Biochemist: An aspartate sits on a target loop, with glycines close by. The target is a bacterial NifB/NifX-related protein of nitrogenase molybdenum-iron cofactor biosynthesis, and the binder is an antibody Fv.

Target: MKIAIPLVHGKLSQHFGHCEEFVLLEIGADNKSIAGKSLHQPPAHEPGVLPRWLGELGADVIIAGGMGRRAQDLFTDNGIKVVVGAAAEAPEKLVTDYLQNTLVVGENYCDH

Starting Fv: VH: QVQLVESGPGRVKPSQTLSLTCTVSGDSSSNNFDSLNWIRQPAGKELEWIGRIDNGGDTDYNPSLKSRVTISVDRSKNEFSLTLNSVTAADTAVYFCGRPVNFRYIGYWGQGTLVTVSS VL: AIQMTQSPSTLSASVGDRVTITCRASQDVFLRLAWYQQKPGKAPKLLIYDIKKLLSGVPTRFSGSGSGTEFTLTISSLQPDDFASYYCQQTLKGTTFGRGTKVEIK

In silico complex, binder last:
């Protein structure tokens, strides 16, 4: 399983489309540990481009701060589960909390 | 280590509701990528995915069955339920529950339970 | 819904034969393709996930390949234990199984 997180300055970017990079964290066979980490420069910020690109990279989940409904649908269409409302934390913390079912999420600021 | 057991009545009358339970054991974790799938197979026919429920309680159903199917979970008992309304002879099948490996591929299967729809 | 077309429906082969089974998706499914084996009266068994990754304990004579919309399961040298039905599965959006390929003794 691979979890994608948009980053700015090494922490979750609140606006997934305006991040410096994406990290993909690969989950180990124990379903509890991070087995790998890769950093990726995103392509052009156009509708549908990021969801397709992350789908091709094999992302299963995206953890984001804010994301509009149309963008959420595009991720889902590319086989990517969407988690919105996450705080600007380190990606390893967000993923660890997600795997433990303890990730606290706020409101989606872009829920329209 | 993960074990799944389907249970329920082996026979259901036409127009009634089919109800099955899947009990999961050997799994001590409750993580967000856990899901449970229901799959059926009529005798000598193809596998048909019925639907799934994820850890957050979100369901996804086969469009051909969506109007008749409900999948639910009791997390305190690690029990999953399938309800299929208004059954006909076409719903006679072996019913499996299944849990994923690597998030989405069904690596843990119950042995299946035959449900016969007949008067 | 994503449709999966599997061919052939039945295949007769002898021990030692190279067996190839094809699966075609109605749209690009990226890496979201798996192969299962099923013997009569038994639950399906996962063999291959993410197109080509063998599940632990699956014999190396099984291999998966493909990209885009066309995928192949290959058994390099058929063994007696391999006479079974085989199913492909997409998991990009919901789940769809192919109709199966029954591999029978010639």
């Amino acid at each position: 399983m691979k979890i994608a997180i948009p980053l700015v300055h090494g922490k979750l970017s609140q606006h997934f489309g305006h991040c410096e990079e994406f990290v993909l964290l690969e989950i180990g066979a124990d379903n509890k540990s991070i087995a790998g980490k890769s950093l990726h420069q995103p392509p052009a910020h156009e509708p549908g481009v990021l969801p397709r690109w992350l789908g091709e990279l094999g992302a299963d989940v995206i953890i984001a701060g804010g994301m509009g409904r149309r963008a959420q649908d595009l991720f889902t269409d590319n086989g990517i589960k969407v988690v919105v409302g996450a705080a600007a934390e380190a990606p390893e913390k967000l993923v660890t909390d997600y795997l433990q079912n303890t990730l606290v999420v706020g409101e989606n600021y872009c829920d329209h | 280590q993960v074990q799944l057991v389907e249970s329920g009545p082996g026979r259901v009358k036409p127009s009634q509701t089919l109800s099955l339970t899947c009990t999961v054991s050997g799994d001590s974790s409750s993580n967000n990528f856990d899901s449970l799938n229901w799959i059926r197979q009529p005798a000598g026919k193809e596998l048909e995915w019925i639907g799934r429920i994820d850890n957050g309680g979100d369901t996804d159903y086969n469009p051909s069955l969506k109007s008749r199917v409900t999948i639910s979970v009791d997390r305190s008992k690690n029990e999953f339920s399938l309800t299929l309304n208004s059954v006909t002879a076409a719903d006679t099948a072996v019913y499996f529950c299944g849990r994923p490996v690597n998030f989405r591929y069904i690596g843990y299967w119950g042995q299946g339970t035959l449900v016969t729809v007949s008067s | 819904a994503i449709q999966m077309t599997q061919s052939p429906s039945t295949l007769s082969a002898s021990v030692g034969d190279r067996v190839t089974i094809t699966c075609r998706a109605s749209q690009d499914v990226f890496l979201r393709l798996a192969w299962y084996q099923q013997k009569p009266g038994k639950a399906p068994k996962l063999l291959i996930y993410d197109i080509k990754k063998l599940l632990s304990g699956v014999p190396t004579r099984f291999s998966g390949s493909g990209s885009g919309t066309e995928f192949t399961l290959t058994i390099s040298s058929l063994q007696p234990d391999d006479f079974a039905s085989y199913y492909c599965q997409q998991t990009l959006k919901g789940t769809t199984f192919g109709r199966g390929t029954k591999v029978e003794i010639k």

Structural biologist: That aspartate is Asp60. Numbering is sequential along each chain, and residues without a heavy-chain or light-chain label are the target's. Every structure and effect here comes from a model's prediction and scoring of the interface, not from measurement.

Biochemist: The starting Fv is our template. What about swapping light-chain Arg32 to Lys and Leu92 to Phe? The arginine, in CDR-L1, pairs with Asp60 and hydrogen-bonds to the Gly58 and Ala59 backbone. The leucine, in CDR-L3, rests on Asn78 and Gly79.

Structural biologist: Predicted affinity falls. Lysine keeps Asp60 and Gly58 but loses Ala59. Phenylalanine covers the leucine's patch, yet light-chain Phe30 leaves Asn78, perhaps crowded out.

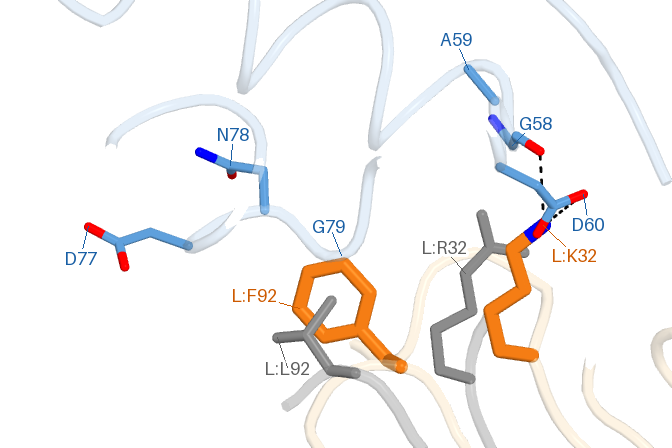
Light-chain Arg32 to Lys and Leu92 to Phe near Asp60 and Asn78, with old side chains gray, new ones orange and target residues blue. Each close-up shows one of several predicted models, with close polar atoms joined by dashes; only those that persist from model to model count as bonds in the text.

Biochemist: Next come light-chain Arg32 to Ile and heavy-chain Arg104 to Leu. The latter arginine, in CDR-H3, also pairs with Asp60 and bonds to the Gly79 backbone.

Structural biologist: Predicted binding is far weaker, with no reliable placement of the antibody. Stripping both positive charges from around Asp60 is a plausible cause.

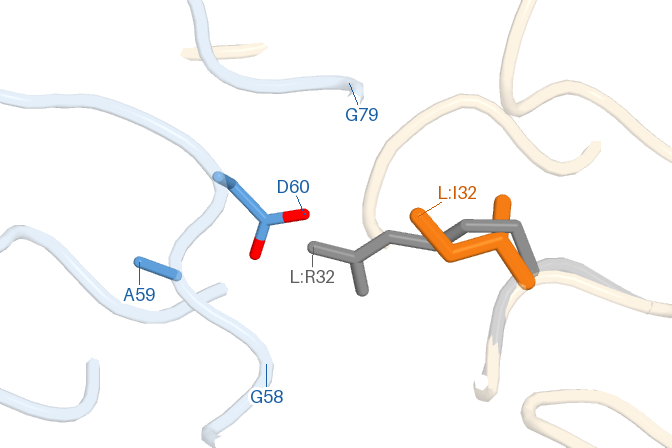
Light-chain Arg32 to Ile, laid onto the template's pose beside Gly58, Ala59 and Asp60.

Biochemist: And light-chain Arg32 to Asn with heavy-chain Asn32 to Phe? That CDR-H1 asparagine bonds to Lys81 and the Tyr98 backbone, and lies against Asn101.

Structural biologist: The pair is far inferior by the score, and the complex is uncertain. Both swaps remove hydrogen-bonding groups from their original positions, so either could be responsible.

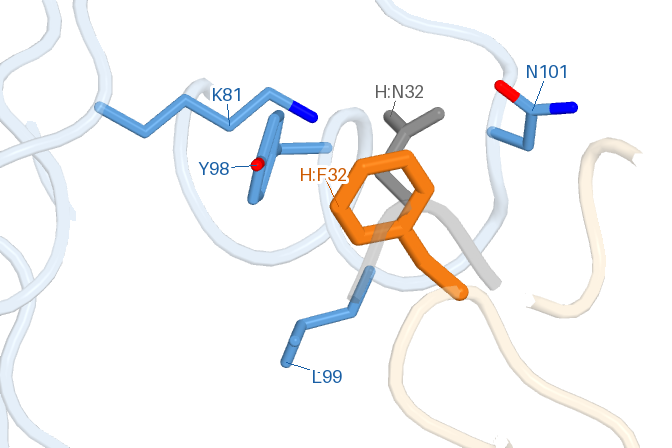
Heavy-chain Asn32 to Phe among Lys81, Tyr98 and Asn101.

Biochemist: Suppose light-chain Arg32 to Asn comes with light-chain Lys93 to Pro, where the lysine forms a salt bridge with Asp77.

Structural biologist: Predicted affinity falls sharply, and no dependable pose emerges. Each aspartate loses a charged partner, and proline may also distort CDR-L3.

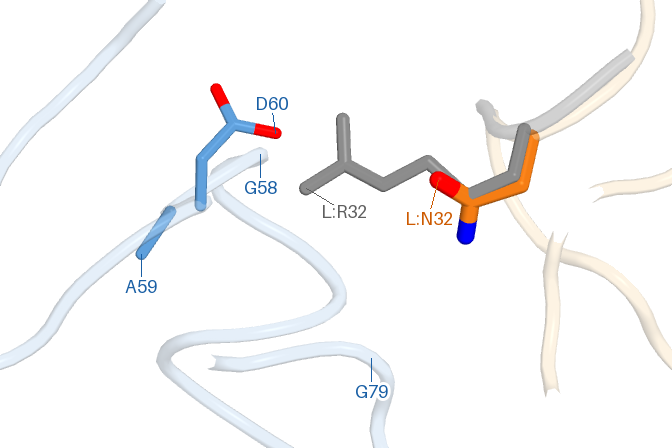
Light-chain Arg32 to Asn, overlaid on the template's pose near Gly58 and Asp60.

Biochemist: What of light-chain Leu31 to Pro with Leu92 to Phe? The first only grazes Gly58, while the second covers Asn78 and Gly79.

Structural biologist: That comes out behind in the prediction. Proline makes little contact, and the phenylalanine shifts toward Asp77. Light-chain Phe30 again loses Asn78, hinting that the rings compete for space.

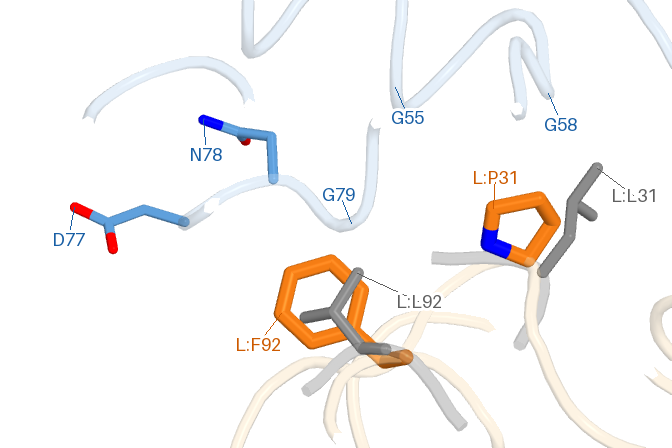
Light-chain Leu31 to Pro and Leu92 to Phe near Gly58, Asp77 and Asn78.

Biochemist: Another trial pairs light-chain Leu92 to Asp with heavy-chain Phe103 to Leu. This CDR-H3 ring lies on Met1, Asp60 and Val61.

Structural biologist: It is predicted to be very harmful, leaving the docking unresolved. Leucine may underfill the ring's place, or Asp77 may repel the new carboxylate.

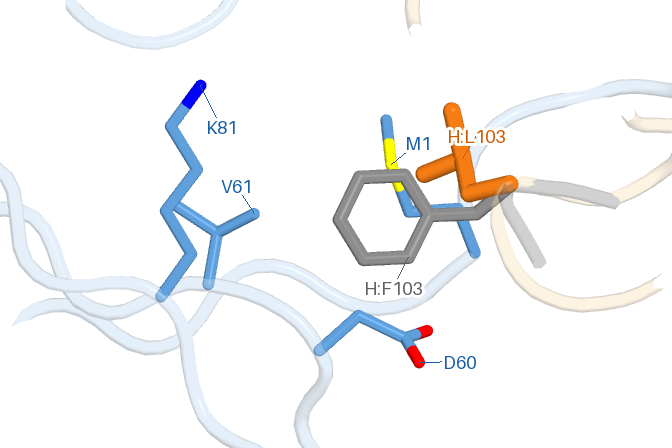
Heavy-chain Phe103 to Leu, set on the template's pose by Met1, Asp60 and Val61.

Biochemist: How about light-chain Leu92 to Tyr, over Asn78 and Gly79, with heavy-chain Ser29 to Gly, which starts with no lasting contact?

Structural biologist: Predicted binding is weaker. Tyrosine adds hydrogen bonds to Asn78 and the Gly79 backbone, and the glycine stays clear of the target. As with phenylalanine, light-chain Phe30 loses Asn78, which may outweigh the new bonds.

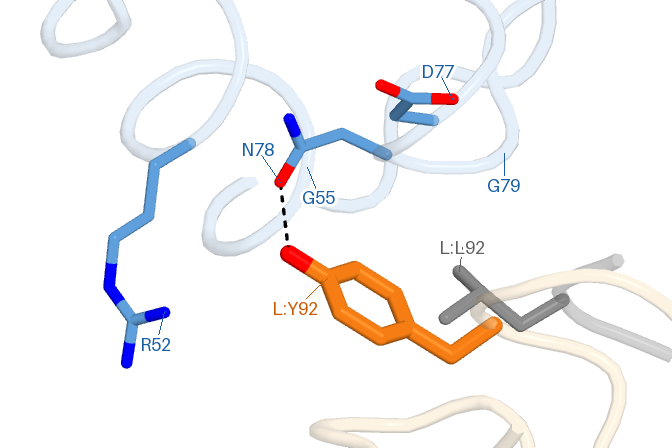
Light-chain Leu92 to Tyr beside Asn78 and Gly79.

Biochemist: Now take light-chain Arg32 to Ile with heavy-chain Asn55 to Glu, at a CDR-H2 position that just brushes Asn101.

Structural biologist: It comes out far behind in the prediction, without a trustworthy pose. Every uncharged replacement for that arginine has fared this way, suggesting that the Asp60 loop wants a long, positive hydrogen-bond donor.

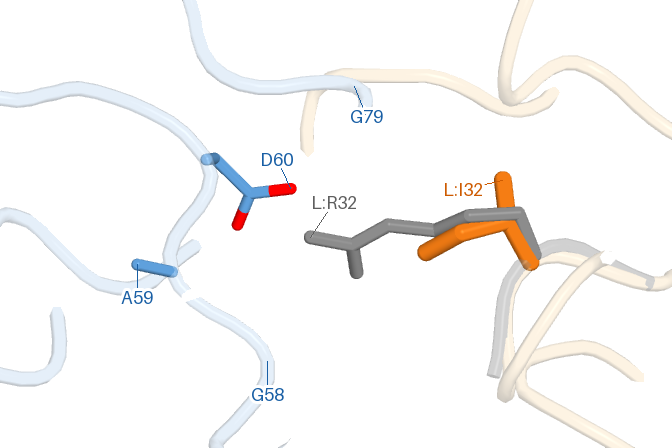
Light-chain Arg32 to Ile, superposed on the template's pose near Ala59 and Asp60.

Biochemist: At the same positions, what about heavy-chain Asn55 to His and light-chain Arg32 to Lys?

Structural biologist: Predicted affinity rises, and this becomes the template. Histidine lies against Asn101 and hydrogen-bonds to it, lysine holds Asp60 and Gly58, and light-chain Asp28 gains a salt bridge with Arg52. Since the lysine also appeared in a losing pair, histidine may be the contributor, but neither is tested alone.

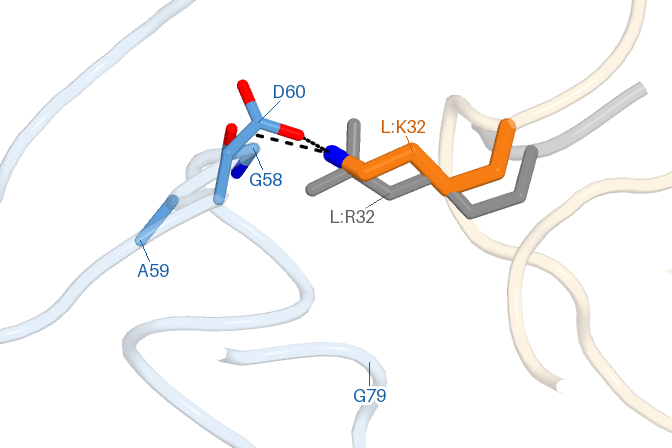
Light-chain Arg32 to Lys with Gly58, Ala59 and Asp60.

Biochemist: From there, consider heavy-chain Phe33 to Leu and Arg104 to Glu. The CDR-H1 ring covers Met1, Asn31 and Leu99, and the arginine holds Asp60 and Gly79.

Structural biologist: By the score it is much inferior, and its pose is in doubt. Glutamate would face Asp60 with a like charge, the likeliest problem.

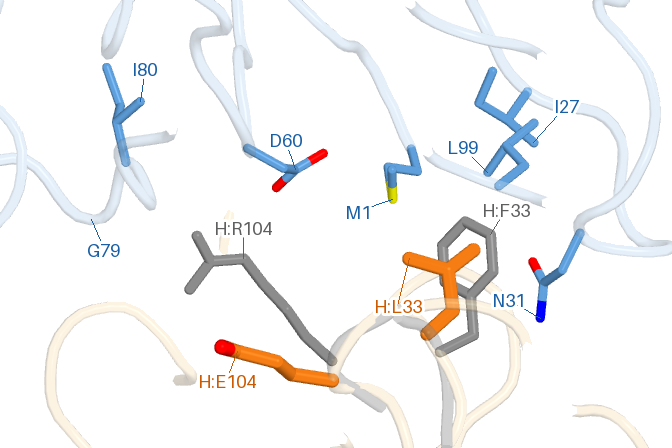
Heavy-chain Phe33 to Leu and Arg104 to Glu near Met1, Leu99 and Asp60.

Biochemist: What happens with heavy-chain Ser29 to Asn and light-chain Phe30 to Gly? The serine skims Lys32, while the ring spans Arg52, Gly55, Glu56 and Asn78.

Structural biologist: The prediction puts it behind. Neither new residue holds a contact, light-chain Asp28 loses Arg52, and heavy-chain Arg104 loses Asp60 and Gly79. Leaving that helix uncovered probably loosens the wider fit.

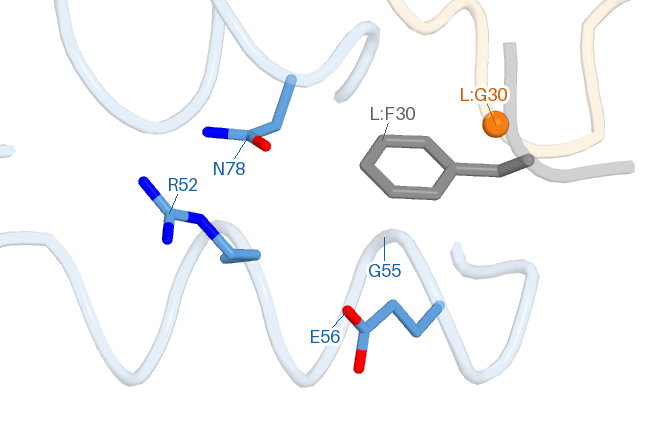
Light-chain Phe30 to Gly opposite Arg52, Gly55, Glu56 and Asn78.

Biochemist: And light-chain Phe30 to Trp on that helix, with heavy-chain Ser28 to Asp, where the serine has no stable contact?

Structural biologist: Predicted binding weakens. The aspartate finds no partner, and tryptophan keeps the helix but misses Asn78. Light-chain Asp28 loses Arg52 and heavy-chain Asn31 leaves Leu99, so the larger ring may fit awkwardly.

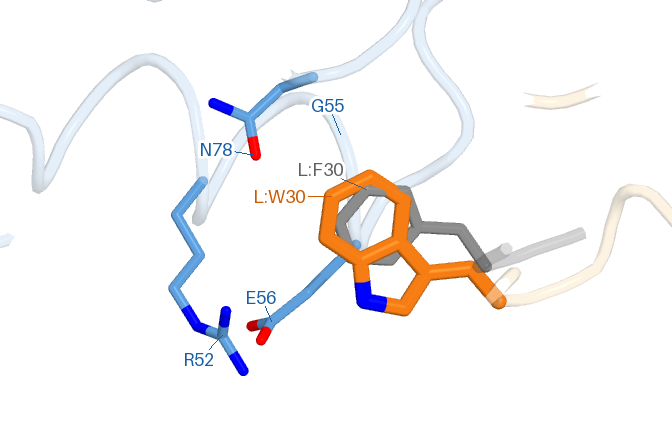
Light-chain Phe30 to Trp against Arg52, Gly55 and Glu56.

Biochemist: Then light-chain Asp28 to Arg and Leu92 to Trp, replacing the partners of Arg52 and of Asn78 and Gly79?

Structural biologist: Predicted affinity falls steeply, and the model cannot settle on a complex. Arginine facing Arg52 should repel, and tryptophan may crowd the Asn78 patch.

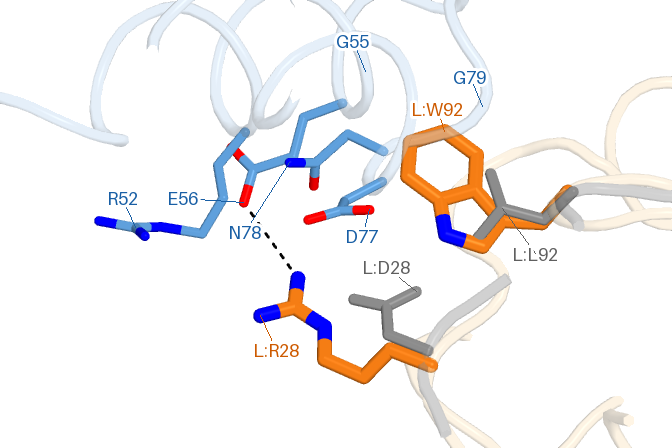
Light-chain Asp28 to Arg and Leu92 to Trp near Arg52, Asn78 and Gly79.

Biochemist: What about heavy-chain Phe33 to Gln, over Met1, Asn31 and Leu99, with light-chain Lys93 to Arg, opposite Asp77?

Structural biologist: Together they are predicted to be harmless but no help, so the template stays. Glutamine gives up Leu99 and hydrogen-bonds to Asn31, perhaps an even trade. Arginine preserves the Asp77 salt bridge.

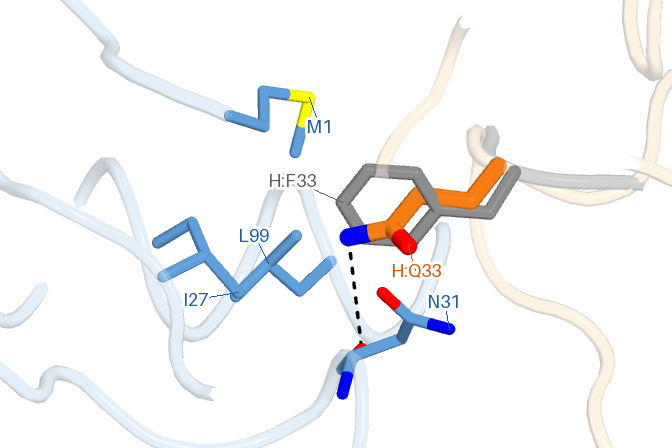
Heavy-chain Phe33 to Gln among Met1, Asn31 and Leu99.

Biochemist: And heavy-chain Phe33 to Met on that patch, with heavy-chain Arg104 to Leu, replacing a partner of Asp60 and Gly79?

Structural biologist: Predicted binding is about unchanged, and the template stands. Methionine keeps Met1 and Leu99, while leucine makes no lasting contact. The arginine seems dispensable here, perhaps because light-chain Lys32 still pairs with Asp60. That points toward the light-chain isoleucine as the earlier trouble.

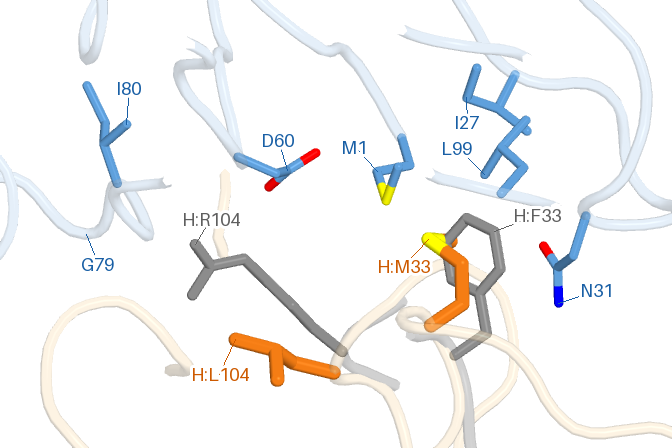
Heavy-chain Phe33 to Met and Arg104 to Leu near Met1, Leu99 and Asp60.

Biochemist: Consider light-chain Phe30 to Leu and Lys32 back to Arg. The ring covers the Arg52 helix and Asn78, and the lysine holds Gly58 and Asp60.

Structural biologist: This is superior by the score and becomes the template. Leucine retains Arg52, Gly55 and Asn78. Arginine forgoes the Asp60 salt bridge and bonds to the backbone of Gly55, Ala59, Asn78 and Gly79. The smaller neighbour may let its branched tip reach those carbonyls, though the swaps cannot be credited separately.

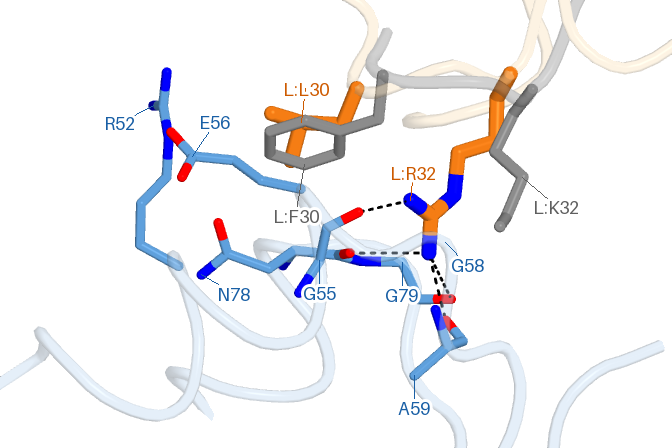
Light-chain Phe30 to Leu and Lys32 to Arg with Gly55, Ala59, Asn78 and Gly79.

Biochemist: What if heavy-chain Asn32 goes to Gly and light-chain Leu30 to Lys? The asparagine holds Lys81, Tyr98 and Asn101, and the leucine Arg52, Gly55 and Asn78.

Structural biologist: Predicted binding is much weaker. Glycine detaches, and lysine only skims Asp77 and Asn78. Light-chain Asp28 loses Arg52 and light-chain Arg32 loses Gly55. Salt bridges to Asp60 and Asp77 return, apparently too little to replace the lost fit.

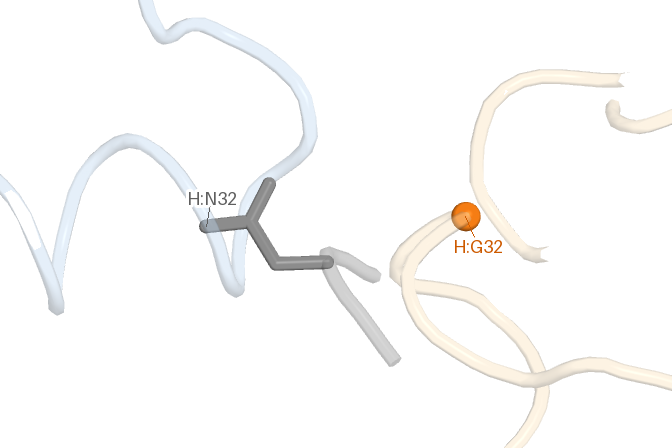
Heavy-chain Asn32 to Gly, with the old binder laid onto the new pose and no target residue near enough to draw.

Biochemist: How about heavy-chain Leu36 to Trp and light-chain Lys93 to Arg? The leucine has no steady hold on the target, and the lysine now just grazes Asp77.

Structural biologist: The pair comes out ahead in the prediction and is kept. Arginine bonds to the Asp77 backbone, and heavy-chain Asn32 gains a hydrogen bond to Asn101. Tryptophan stays off the target, so contacts do not explain any part it plays.

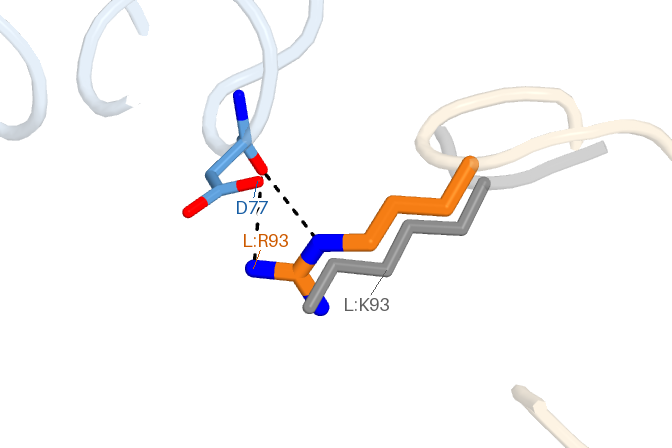
Light-chain Lys93 to Arg beside Asp77.

Biochemist: Which design is best overall?

Structural biologist: That one, with heavy-chain Asn55 to His and Leu36 to Trp, and light-chain Phe30 to Leu and Lys93 to Arg. Its predicted binding is far stronger than the start's, and the model is confident of the interface.

Final Fv: VH: QVQLVESGPGRVKPSQTLSLTCTVSGDSSSNNFDSWNWIRQPAGKELEWIGRIDHGGDTDYNPSLKSRVTISVDRSKNEFSLTLNSVTAADTAVYFCGRPVNFRYIGYWGQGTLVTVSS VL: AIQMTQSPSTLSASVGDRVTITCRASQDVLLRLAWYQQKPGKAPKLLIYDIKKLLSGVPTRFSGSGSGTEFTLTISSLQPDDFASYYCQQTLRGTTFGRGTKVEIK

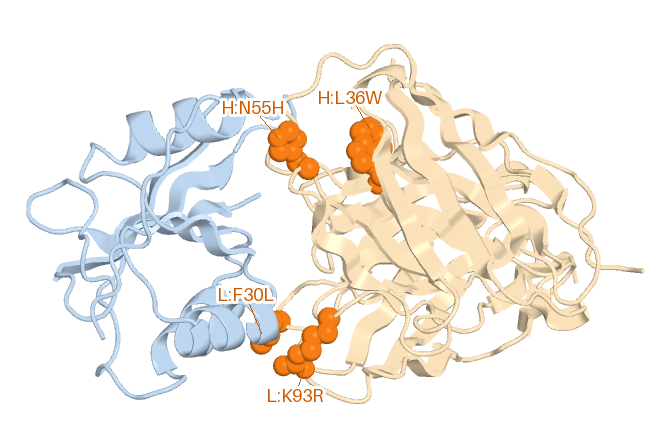
The final complex, with the target pale blue, the binder pale orange and side chains that differ from the start as orange spheres.

Biochemist: So what does this target want?

Structural biologist: The predictions favor a long, positive donor at light-chain 32, arginine in the best design, reaching the backbone around Gly55, Ala59 and Gly79. They favor leucine at light-chain 30 and 92 around Asn78, an acid at light-chain 28 for Arg52, and a basic residue at light-chain 93 near Asp77.

Heavy-chain Asn32 bonding around Tyr98 and heavy-chain Phe103 on Met1 and Val61 appear worth keeping. Heavy-chain 33 and 104 look more tolerant, and heavy-chain His55 is uncertain, since its Asn101 contact is not evident in the final model.

The predictions disfavor uncharged residues at light-chain 32, aromatics at light-chain 92, glycine, tryptophan or lysine at light-chain 30, and like charges facing Asp60 or Arg52. Every swap comes paired, so each preference is an inference.